# Fitting a minibinder to a Pediococcus acetyltransferase

The surface this binder covers is a target helix bearing methionines, an arginine and asparagines, together with a neighbouring stretch of loop and short helix. It belongs to a GNAT family N-acetyltransferase from Pediococcus, and the 68-residue minibinder meets it with helices 1 and 3.

Target sequence: MNKFELYHPILTEHFALDWLTHSKVRDIFELRHDPEIAKASDRDIDATIEDTTTYVNQMMRLVMNNEALIWGITDQNTHEFLGTFCIWDFDQAQKSASVRFEILRNQQHKGIMSEVLRRMSIFSFEELGLEKLFATALKNNTIARTLLEQVGFSAVASQTDNQNITLELNRH

Starting binder: MSEVFKRWLRFFLHFAKEHYGNSSEEIKKLFHKVADIAIKTIKNPEKHDELLEKFQEALEELWMKIME

Predicted structure:
């Protein structure tokens, strides 16, 4: 997989997944500074705009090194920033990777991530040639777990620990 | 030239196509700075890694200024 810079943009029915650098830093900061989103994702908040700038620069370097894929999600009509989607932790031997995603709190429960996750699962299997996707969530993150299960992910007991549950989606 | 440099250069060229014409004079100078470093990277393969890092840093400054 040596073409990560060429996978921007990817379109769904209503949304676009594109370079983070095409979104305003303040919009990305709103997502990453939100303590409820950070808690649900088991990460620290970005305390300052400079932290978010550093994050975007780090993510861009990962994309250009074929180590990870990350996108900002926007509405195709309004161009409003809605969240992020990431594919990372590639394993060539297993042909697997992990997904991670976040949506602004005022945009949750609108079917955005269900649409995005379904599209990006197809992309992962058909364009990236993967055989399996993983997602790890906090056990108490019922919103993320329910969403993943609705798309077809199922729990993997051997990779679940005290605080986290790992789910998988296999290519059929 | 390295595959990593080619990827960053492709990104820069697309970014410039989208943003250069509508940019202020200050931002156009940043575009020119990035372009100059890209040219130096191509012309100086013995300094490739050093110049690639400078190219990346200049491009990061540019996109931040446009997207602040």
């Amino acid at each position: 997989m040596n073409k990560f810079e060429l996978y921007h943009p990817i379109l769904t029915e209503h949304f676009a997944l594109d370079w983070l650098t095409h979104s305003k830093v303040r919009d990305i900061f709103e997502l990453r500074h939100d303590p409820e989103i950070a808690k649900a994702s088991d990460r620290d908040i970005d305390a300052t705009i400079e932290d978010t700038t550093t994050y975007v620069n780090q993510m861009m370097r990962l994309v250009m090194n074929n180590e990870a894929l990350i996108w900002g999600i926007t509405d195709q009509n309004t161009h409003e920033f809605l969240g992020t989607f990431c594919i990372w932790d590639f394993d060539q031997a297993q042909k697997s990777a992990s997904v991670r995603f976040e949506i602004l709190r005022n945009q949750q429960h609108k079917g955005i991530m269900s649409e995005v996750l379904r599209r990006m699962s197809i992309f992962s299997f058909e364009e990236l040639g993967l055989e399996k996707l993983f997602a790890t969530a906090l056990k108490n993150n019922t919103i993320a777990r329910t969403l993943l299960e609705q798309v077809g992910f199922s729990a993997v007991a051997s990779q679940t620990d005290n605080q986290n549950i790992t789910l998988e989606l296999n290519r059929h | 030239m390295s595959e990593v440099f080619k990827r960053w250069l492709r990104f820069f060229l697309h970014f410039a196509k989208e943003h250069y014409g509508n940019s202020s004079e200050e931002i156009k100078k940043l575009f020119h700075k990035v372009a100059d470093i890209a040219i130096k990277t191509i012309k100086n393969p013995e300094k490739h890694d050093e110049l690639l890092e400078k190219f990346q840093e200049a491009l990061e400054e540019l996109w931040m200024k446009i997207m602040e």

Structures and binding effects here are a model's predictions, presumably sensible but never measured. Each step modifies the best design so far and is compared with it; swaps are kept only where stated. Residues belong to the binder unless marked as the target's.

## The target helix and its flanks

Problem 1: What does Trp8→Ile do in helix 1?

Solution: The modelled interface deteriorates sharply. Trp8 lies against target Met60, Arg61 and Met64, whereas the isoleucine variant cannot be placed reliably. A small, branched side chain probably cannot cover these long residues as the broad indole ring does.

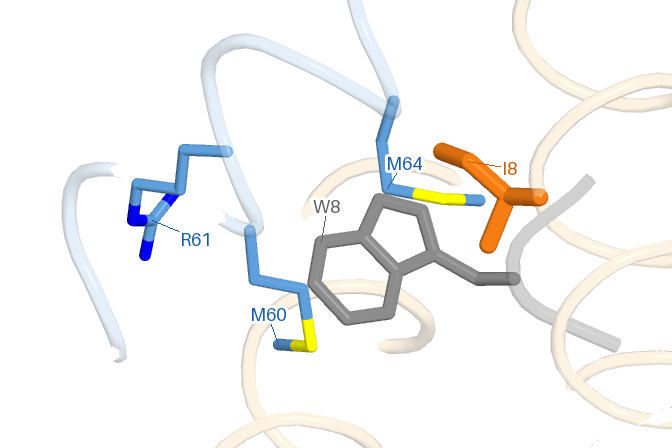
Trp8→Ile beside target Met60, Arg61 and Met64, with the old side chain gray, the new one orange and target residues blue. Each close-up shows one of several predicted models, with close polar atoms joined by dashes; a bond that most other predictions lack is treated as absent in the text.

Problem 2: How does Arg7→Asn + Met67→Tyr fare?

Solution: It ranks far lower. Asn7 keeps the hydrogen bond to target Met64's backbone but loses arginine's salt bridge with target Glu5. In helix 3, Tyr67 still touches target Thr21 and His22, but gives up target Ser23, Lys24 and a backbone-to-backbone hydrogen bond with target Val25. Either swap could be responsible.

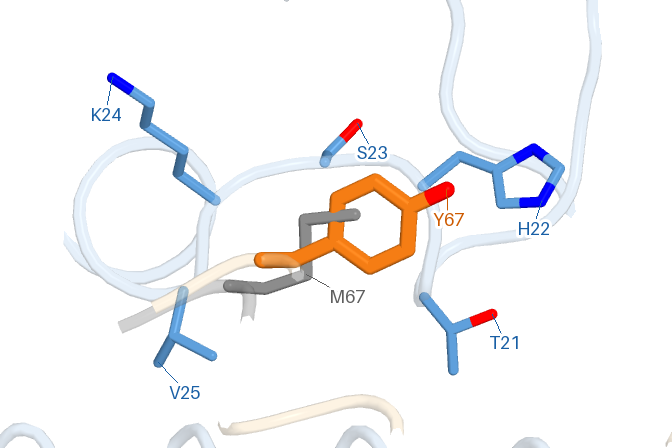
Met67→Tyr with the target stretch from Thr21 to Val25.

Problem 3: What follows from Glu60→Ser in helix 3?

Solution: The variant is predicted to bind worse. Glu60 rests against target Asn57 and forms a salt bridge with target Arg61. Short, neutral serine offers a hydrogen bond to that asparagine, apparently too little to replace the charge pair.

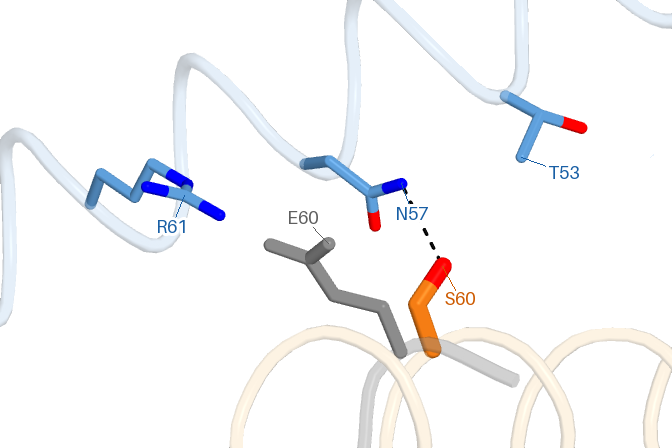
Glu60→Ser near target Thr53, Asn57 and Arg61.

Problem 4: What is the effect of Arg7→Glu + Phe11→Trp + Phe15→Lys + Met67→Gln?

Solution: The set is predicted to destabilize the complex severely, and its docking is uncertain. Phe11 ordinarily nestles among target Trp19, Thr21, Met60 and Met64, while Phe15 meets target His22. Tryptophan may crowd that hydrophobic patch, Glu7 may repel target Glu5, and the other swaps make nonpolar contact residues polar. Their effects cannot be separated.

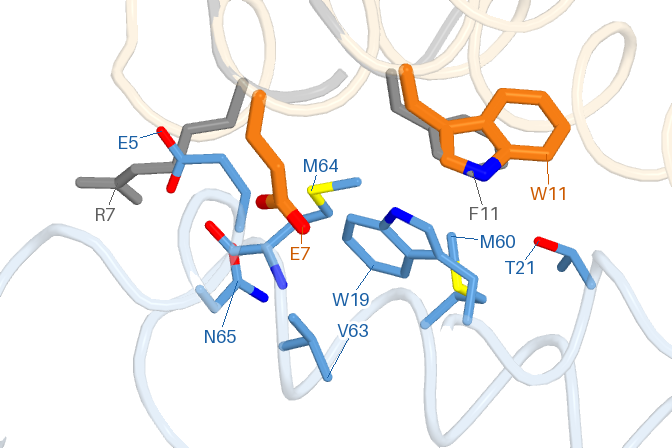
Arg7→Glu + Phe11→Trp, laid onto the earlier design's pose, near target Glu5, Trp19, Met60 and Met64.

Problem 5: Where does Trp8→Asp + Gln56→Arg + Glu60→Ser + Ile66→Gln rank?

Solution: Far lower, with no dependable binding arrangement. The set removes the Trp8 ring and Glu60 charge, and replaces Gln56, which hydrogen-bonds to target Arg61, with a potentially repelling arginine. Ile66 has no lasting contact to lose, so the trouble plausibly centres on target Arg61.

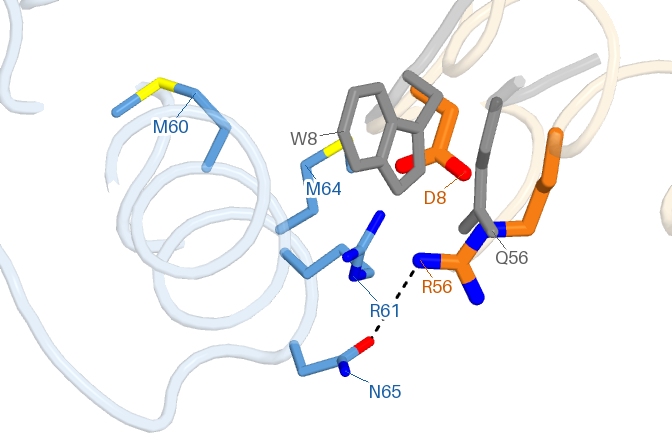
Trp8→Asp + Gln56→Arg beside target Met60, Arg61, Met64 and Asn65.

## The charged contacts and the target loop

Problem 6: What happens with Arg7→Glu + Glu57→Ile + Met67→Leu + Glu68→Asn?

Solution: These swaps are expected to reduce affinity greatly. Glu7 leaves target Glu5 and Met64 for target Lys3, as charge reversal might suggest. Leu67 touches target Thr21 and Val25 without the backbone hydrogen bond, while positions 57 and 68 make little contact before or after. Elsewhere, Glu53 loses its salt bridge with target Arg61, and new hydrogen bonds from Trp8 and His14 apparently fail to compensate.

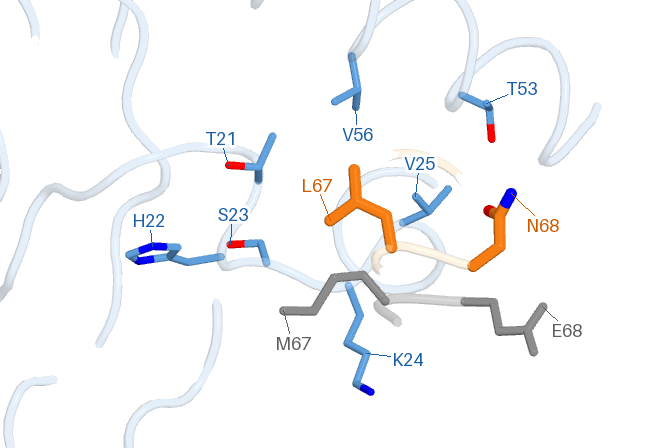
Met67→Leu + Glu68→Asn near target Thr21 through Val25, Thr53 and Val56.

Problem 7: How does the complex respond to Glu18→Ala + Glu60→Lys?

Solution: The modelled interface deteriorates badly, leaving the binder's position unresolved. Glu18 only grazes target His22, whereas Lys60 would bring a positive charge toward target Arg61, the former salt-bridge partner. Repulsion there is the likelier cause, though the pair does not isolate it.

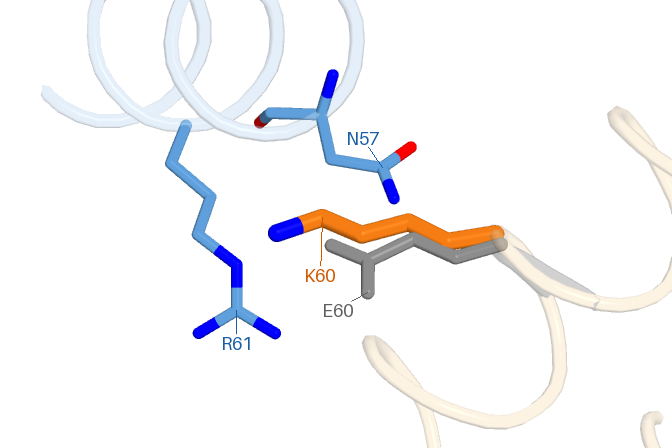
Glu60→Lys, laid onto the earlier design's pose, with target Asn57 and Arg61.

Problem 8: What does Met67→Tyr do alone?

Solution: It ranks lower. As in step 2, contacts with target Ser23 and Lys24 disappear along with the backbone bond to target Val25; Arg10 also comes near the like-charged target Lys3. Flexible methionine seems to fit this loop better than a rigid ring. The larger drop in step 2 suggests that Arg7→Asn carries its own cost.

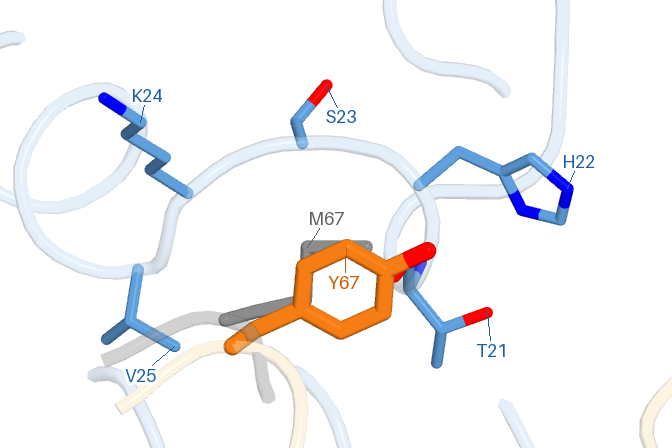
Met67→Tyr against target Thr21, His22, Ser23, Lys24 and Val25.

Problem 9: What comes of Glu53→Asp in helix 3?

Solution: The variant is predicted to bind far better and becomes the best design so far. The shorter acid loses the salt bridge with target Arg61. Farther along, Met64 gains contact with target Val56, Ile66 makes a backbone hydrogen bond to target Lys24, and Met67 shifts its packing from target His22 to target Val25. However, Arg7 loses its salt bridge and Trp8 leaves target Met60. Helix 3 may seat better, but the contacts do not clearly explain so large a gain.

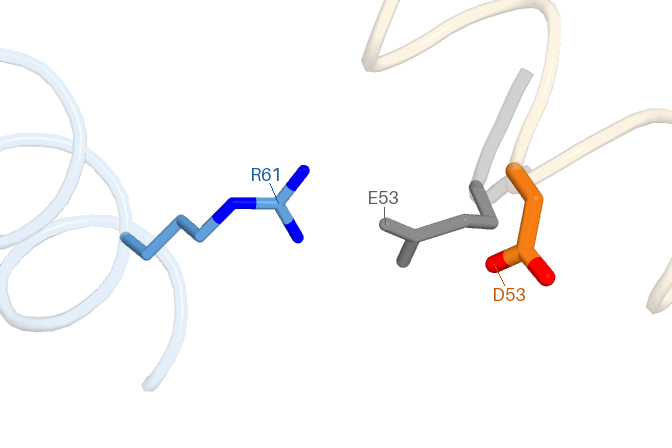
Glu53→Asp with target Arg61.

Problem 10: How does Val4→Met + Met67→Leu compare?

Solution: Predicted affinity falls steeply. Met4 reaches target Met64 and Asn65, which valine does not, and Arg7 and Trp8 recover their lost contacts. Leu67 retains the backbone bond but loses target Val56, while Glu68 loses its backbone hydrogen bond to target Lys24. Branched leucine may fit poorly, although these mixed changes leave the cause open.

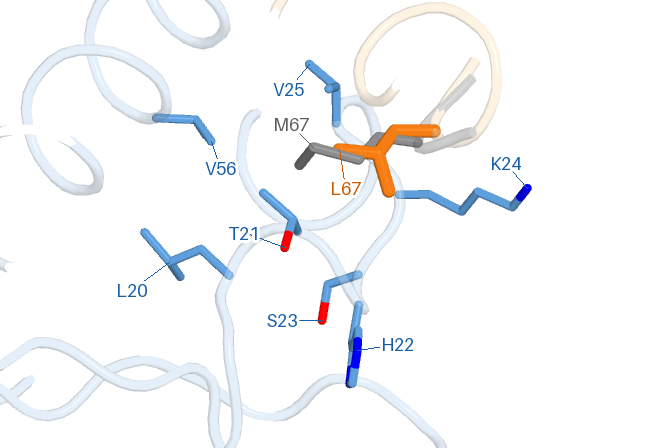
Met67→Leu among target Leu20 through Val25 and Val56.

Problem 11: What is predicted for Glu60→Asp + Ile66→Leu?

Solution: The pair is predicted to destabilize the complex greatly, and no trustworthy placement emerges. Aspartate keeps the charge but may be too short to reach target Arg61. Ile66 bonds to target Lys24 through backbone, which leucine could in principle preserve, yet that swap may also contribute.

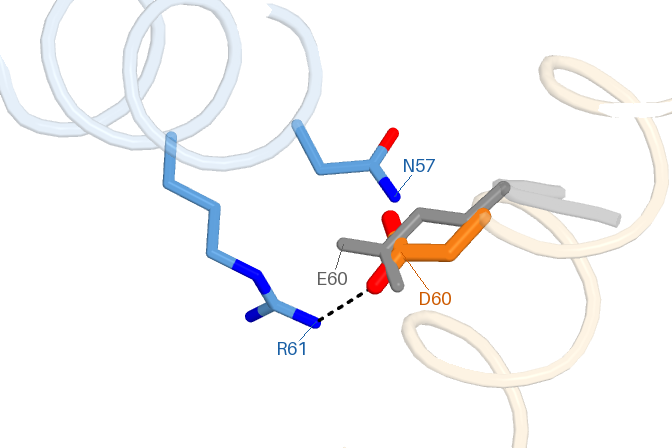
Glu60→Asp facing target Asn57 and Arg61.

## Helix 1 and the rim of the interface

Problem 12: What does Phe15→Tyr + Glu18→Arg change?

Solution: The modelled interface improves, and both swaps are kept. Previously, Phe15 only brushes target Thr21, and Glu18 target His22. Tyr15 now lies against both and hydrogen-bonds to target Thr21's backbone, presumably through its added hydroxyl. Arg18 forms a salt bridge with target Asp18, where a positive charge should suit better than an acid. It also hydrogen-bonds to target His22, as His14 and His19 now do. Either swap, or both, could supply the gain.

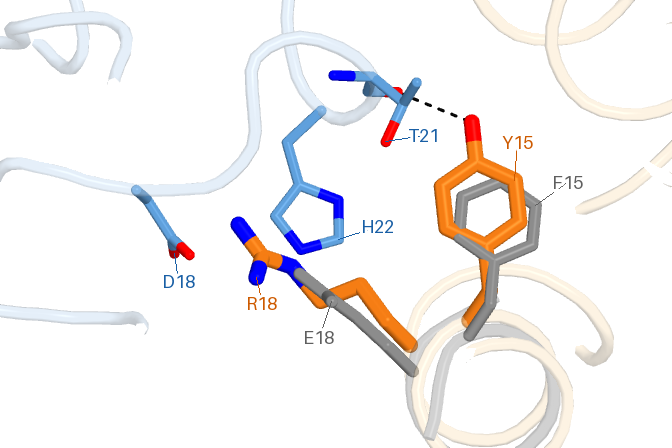
Phe15→Tyr + Glu18→Arg beside target Asp18, Thr21 and His22.

Problem 13: Where does Leu59→Met + Ile66→Val land?

Solution: The ranking is essentially unchanged, and neither swap is kept. Position 59 stays clear of the target with either residue. Val66 loses the backbone bond to target Lys24 and merely skims it, suggesting that this bond is dispensable.

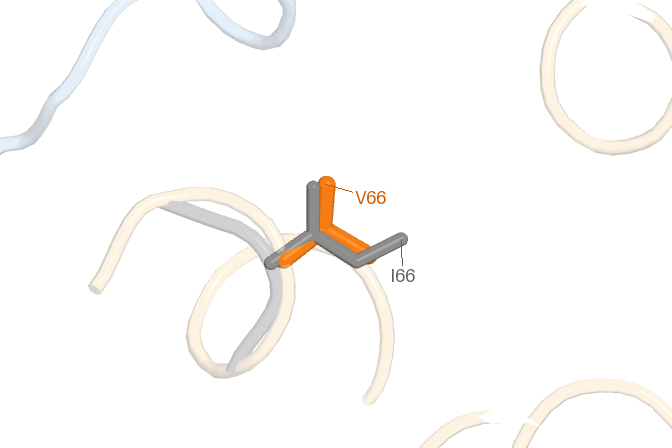
Ile66→Val, with no target residue near enough to draw.

Problem 14: What results from Val4→Leu + Asp53→Glu + Met64→Thr + Ile66→Val?

Solution: The combination is expected to enhance affinity and is carried forward whole. Leu4 adds contact with target Met64, Trp8 regains target Met60, and Arg10 meets target Leu6. Thr64 and Val66 loosen their hold on target Thr53 and Lys24, respectively. Position 53 returns to glutamate without re-forming its salt bridge, so aspartate is not essential here. Fuller hydrophobic packing by helix 1 is a plausible explanation, though no swap is isolated.

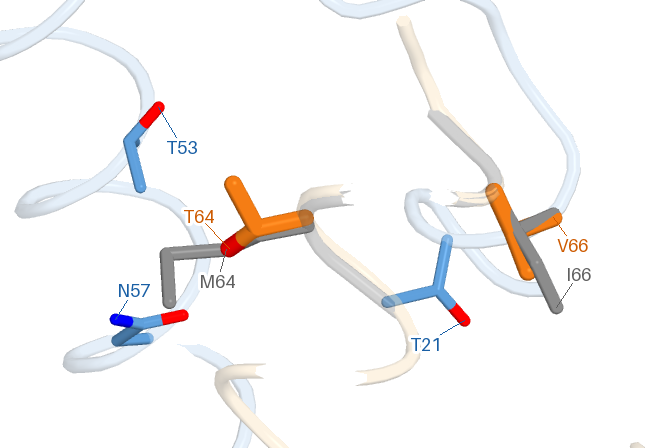
Met64→Thr + Ile66→Val with target Thr21, Thr53 and Asn57.

Problem 15: How does Arg7→Tyr + Arg10→His + Phe11→Val + Met67→Tyr perform?

Solution: It is predicted to bind far worse, with no reliable bound geometry. Both arginines beside target Glu5 are removed, including Arg10, which now supplies the salt bridge. Valine probably underfills Phe11's place among target Trp19, Met60 and Met64, and Tyr67 repeats a swap that ranks lower alone.

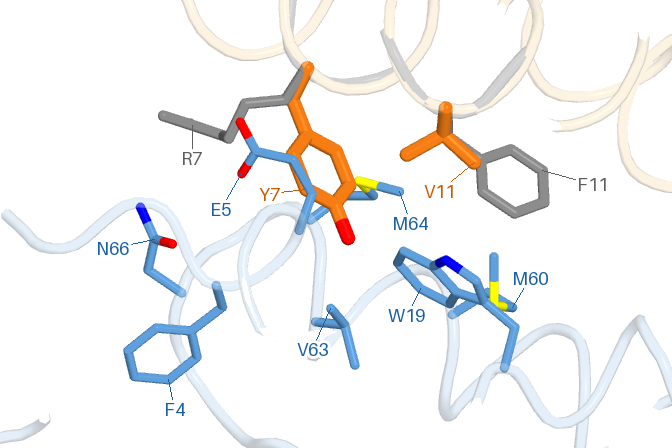
Arg7→Tyr + Phe11→Val, laid onto the earlier design's pose, near target Glu5, Trp19, Met60 and Met64.

Problem 16: What is the outcome of Arg7→Glu + Tyr15→Phe?

Solution: The design ranks much lower. Glu7 loses target Glu5 and the hydrogen bond to target Met64's backbone, consistent with repulsion between acids. Phe15 still touches target Thr21 but loses that hydrogen bond and its contact with target His22. Trp8 and Arg10 also surrender the packing gained in step 14. Both swaps may contribute.

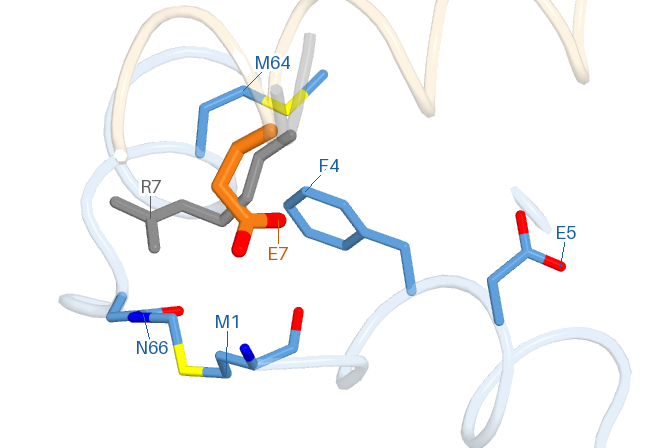
Arg7→Glu near target Phe4, Glu5, Met64 and Asn66.

## The interface as a whole

The best design overall comes from step 14. It differs from the start by Val4→Leu + Phe15→Tyr + Glu18→Arg + Met64→Thr + Ile66→Val, ranks far higher, and has a confidently predicted interface.

Final binder: MSELFKRWLRFFLHYAKRHYGNSSEEIKKLFHKVADIAIKTIKNPEKHDELLEKFQEALEELWTKVME

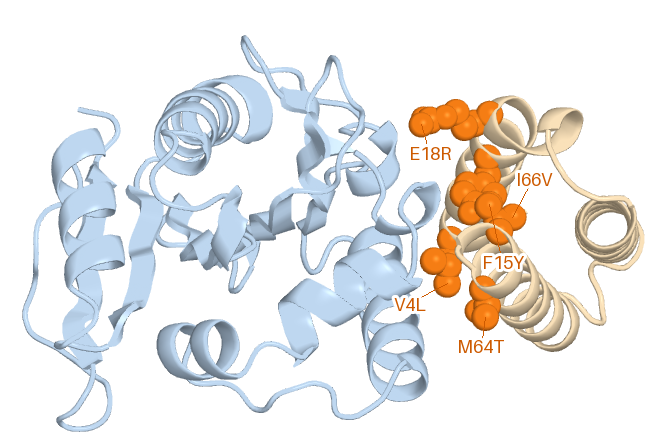
The final complex, with the target pale blue, the binder pale orange and side chains that differ from the start as orange spheres.

On helix 1, the predictions favor aromatic Trp8 and Phe11 over target Met60 and Met64, with hydrophobic Leu4 alongside. Around that core they favor complementary polar groups: Arg7 and Arg10 near target Glu5, Tyr15 bonding to target Thr21, and Arg18 reaching target Asp18 and His22. Except for Trp8, these preferences rest on combined swaps.

On helix 3, they favor a long acid at position 60 for target Arg61, and flexible methionine at 67 beside target Thr21, Val25 and Val56. Trp63 spans target Thr21, Asn57 and Met60, although no step tests it. Positions 59 and 66 appear to tolerate methionine and valine, respectively.

The predictions argue against shrinking the core aromatics, reversing the charge at 7 or 60, shortening Glu60, or putting a ring or branched side chain at 67.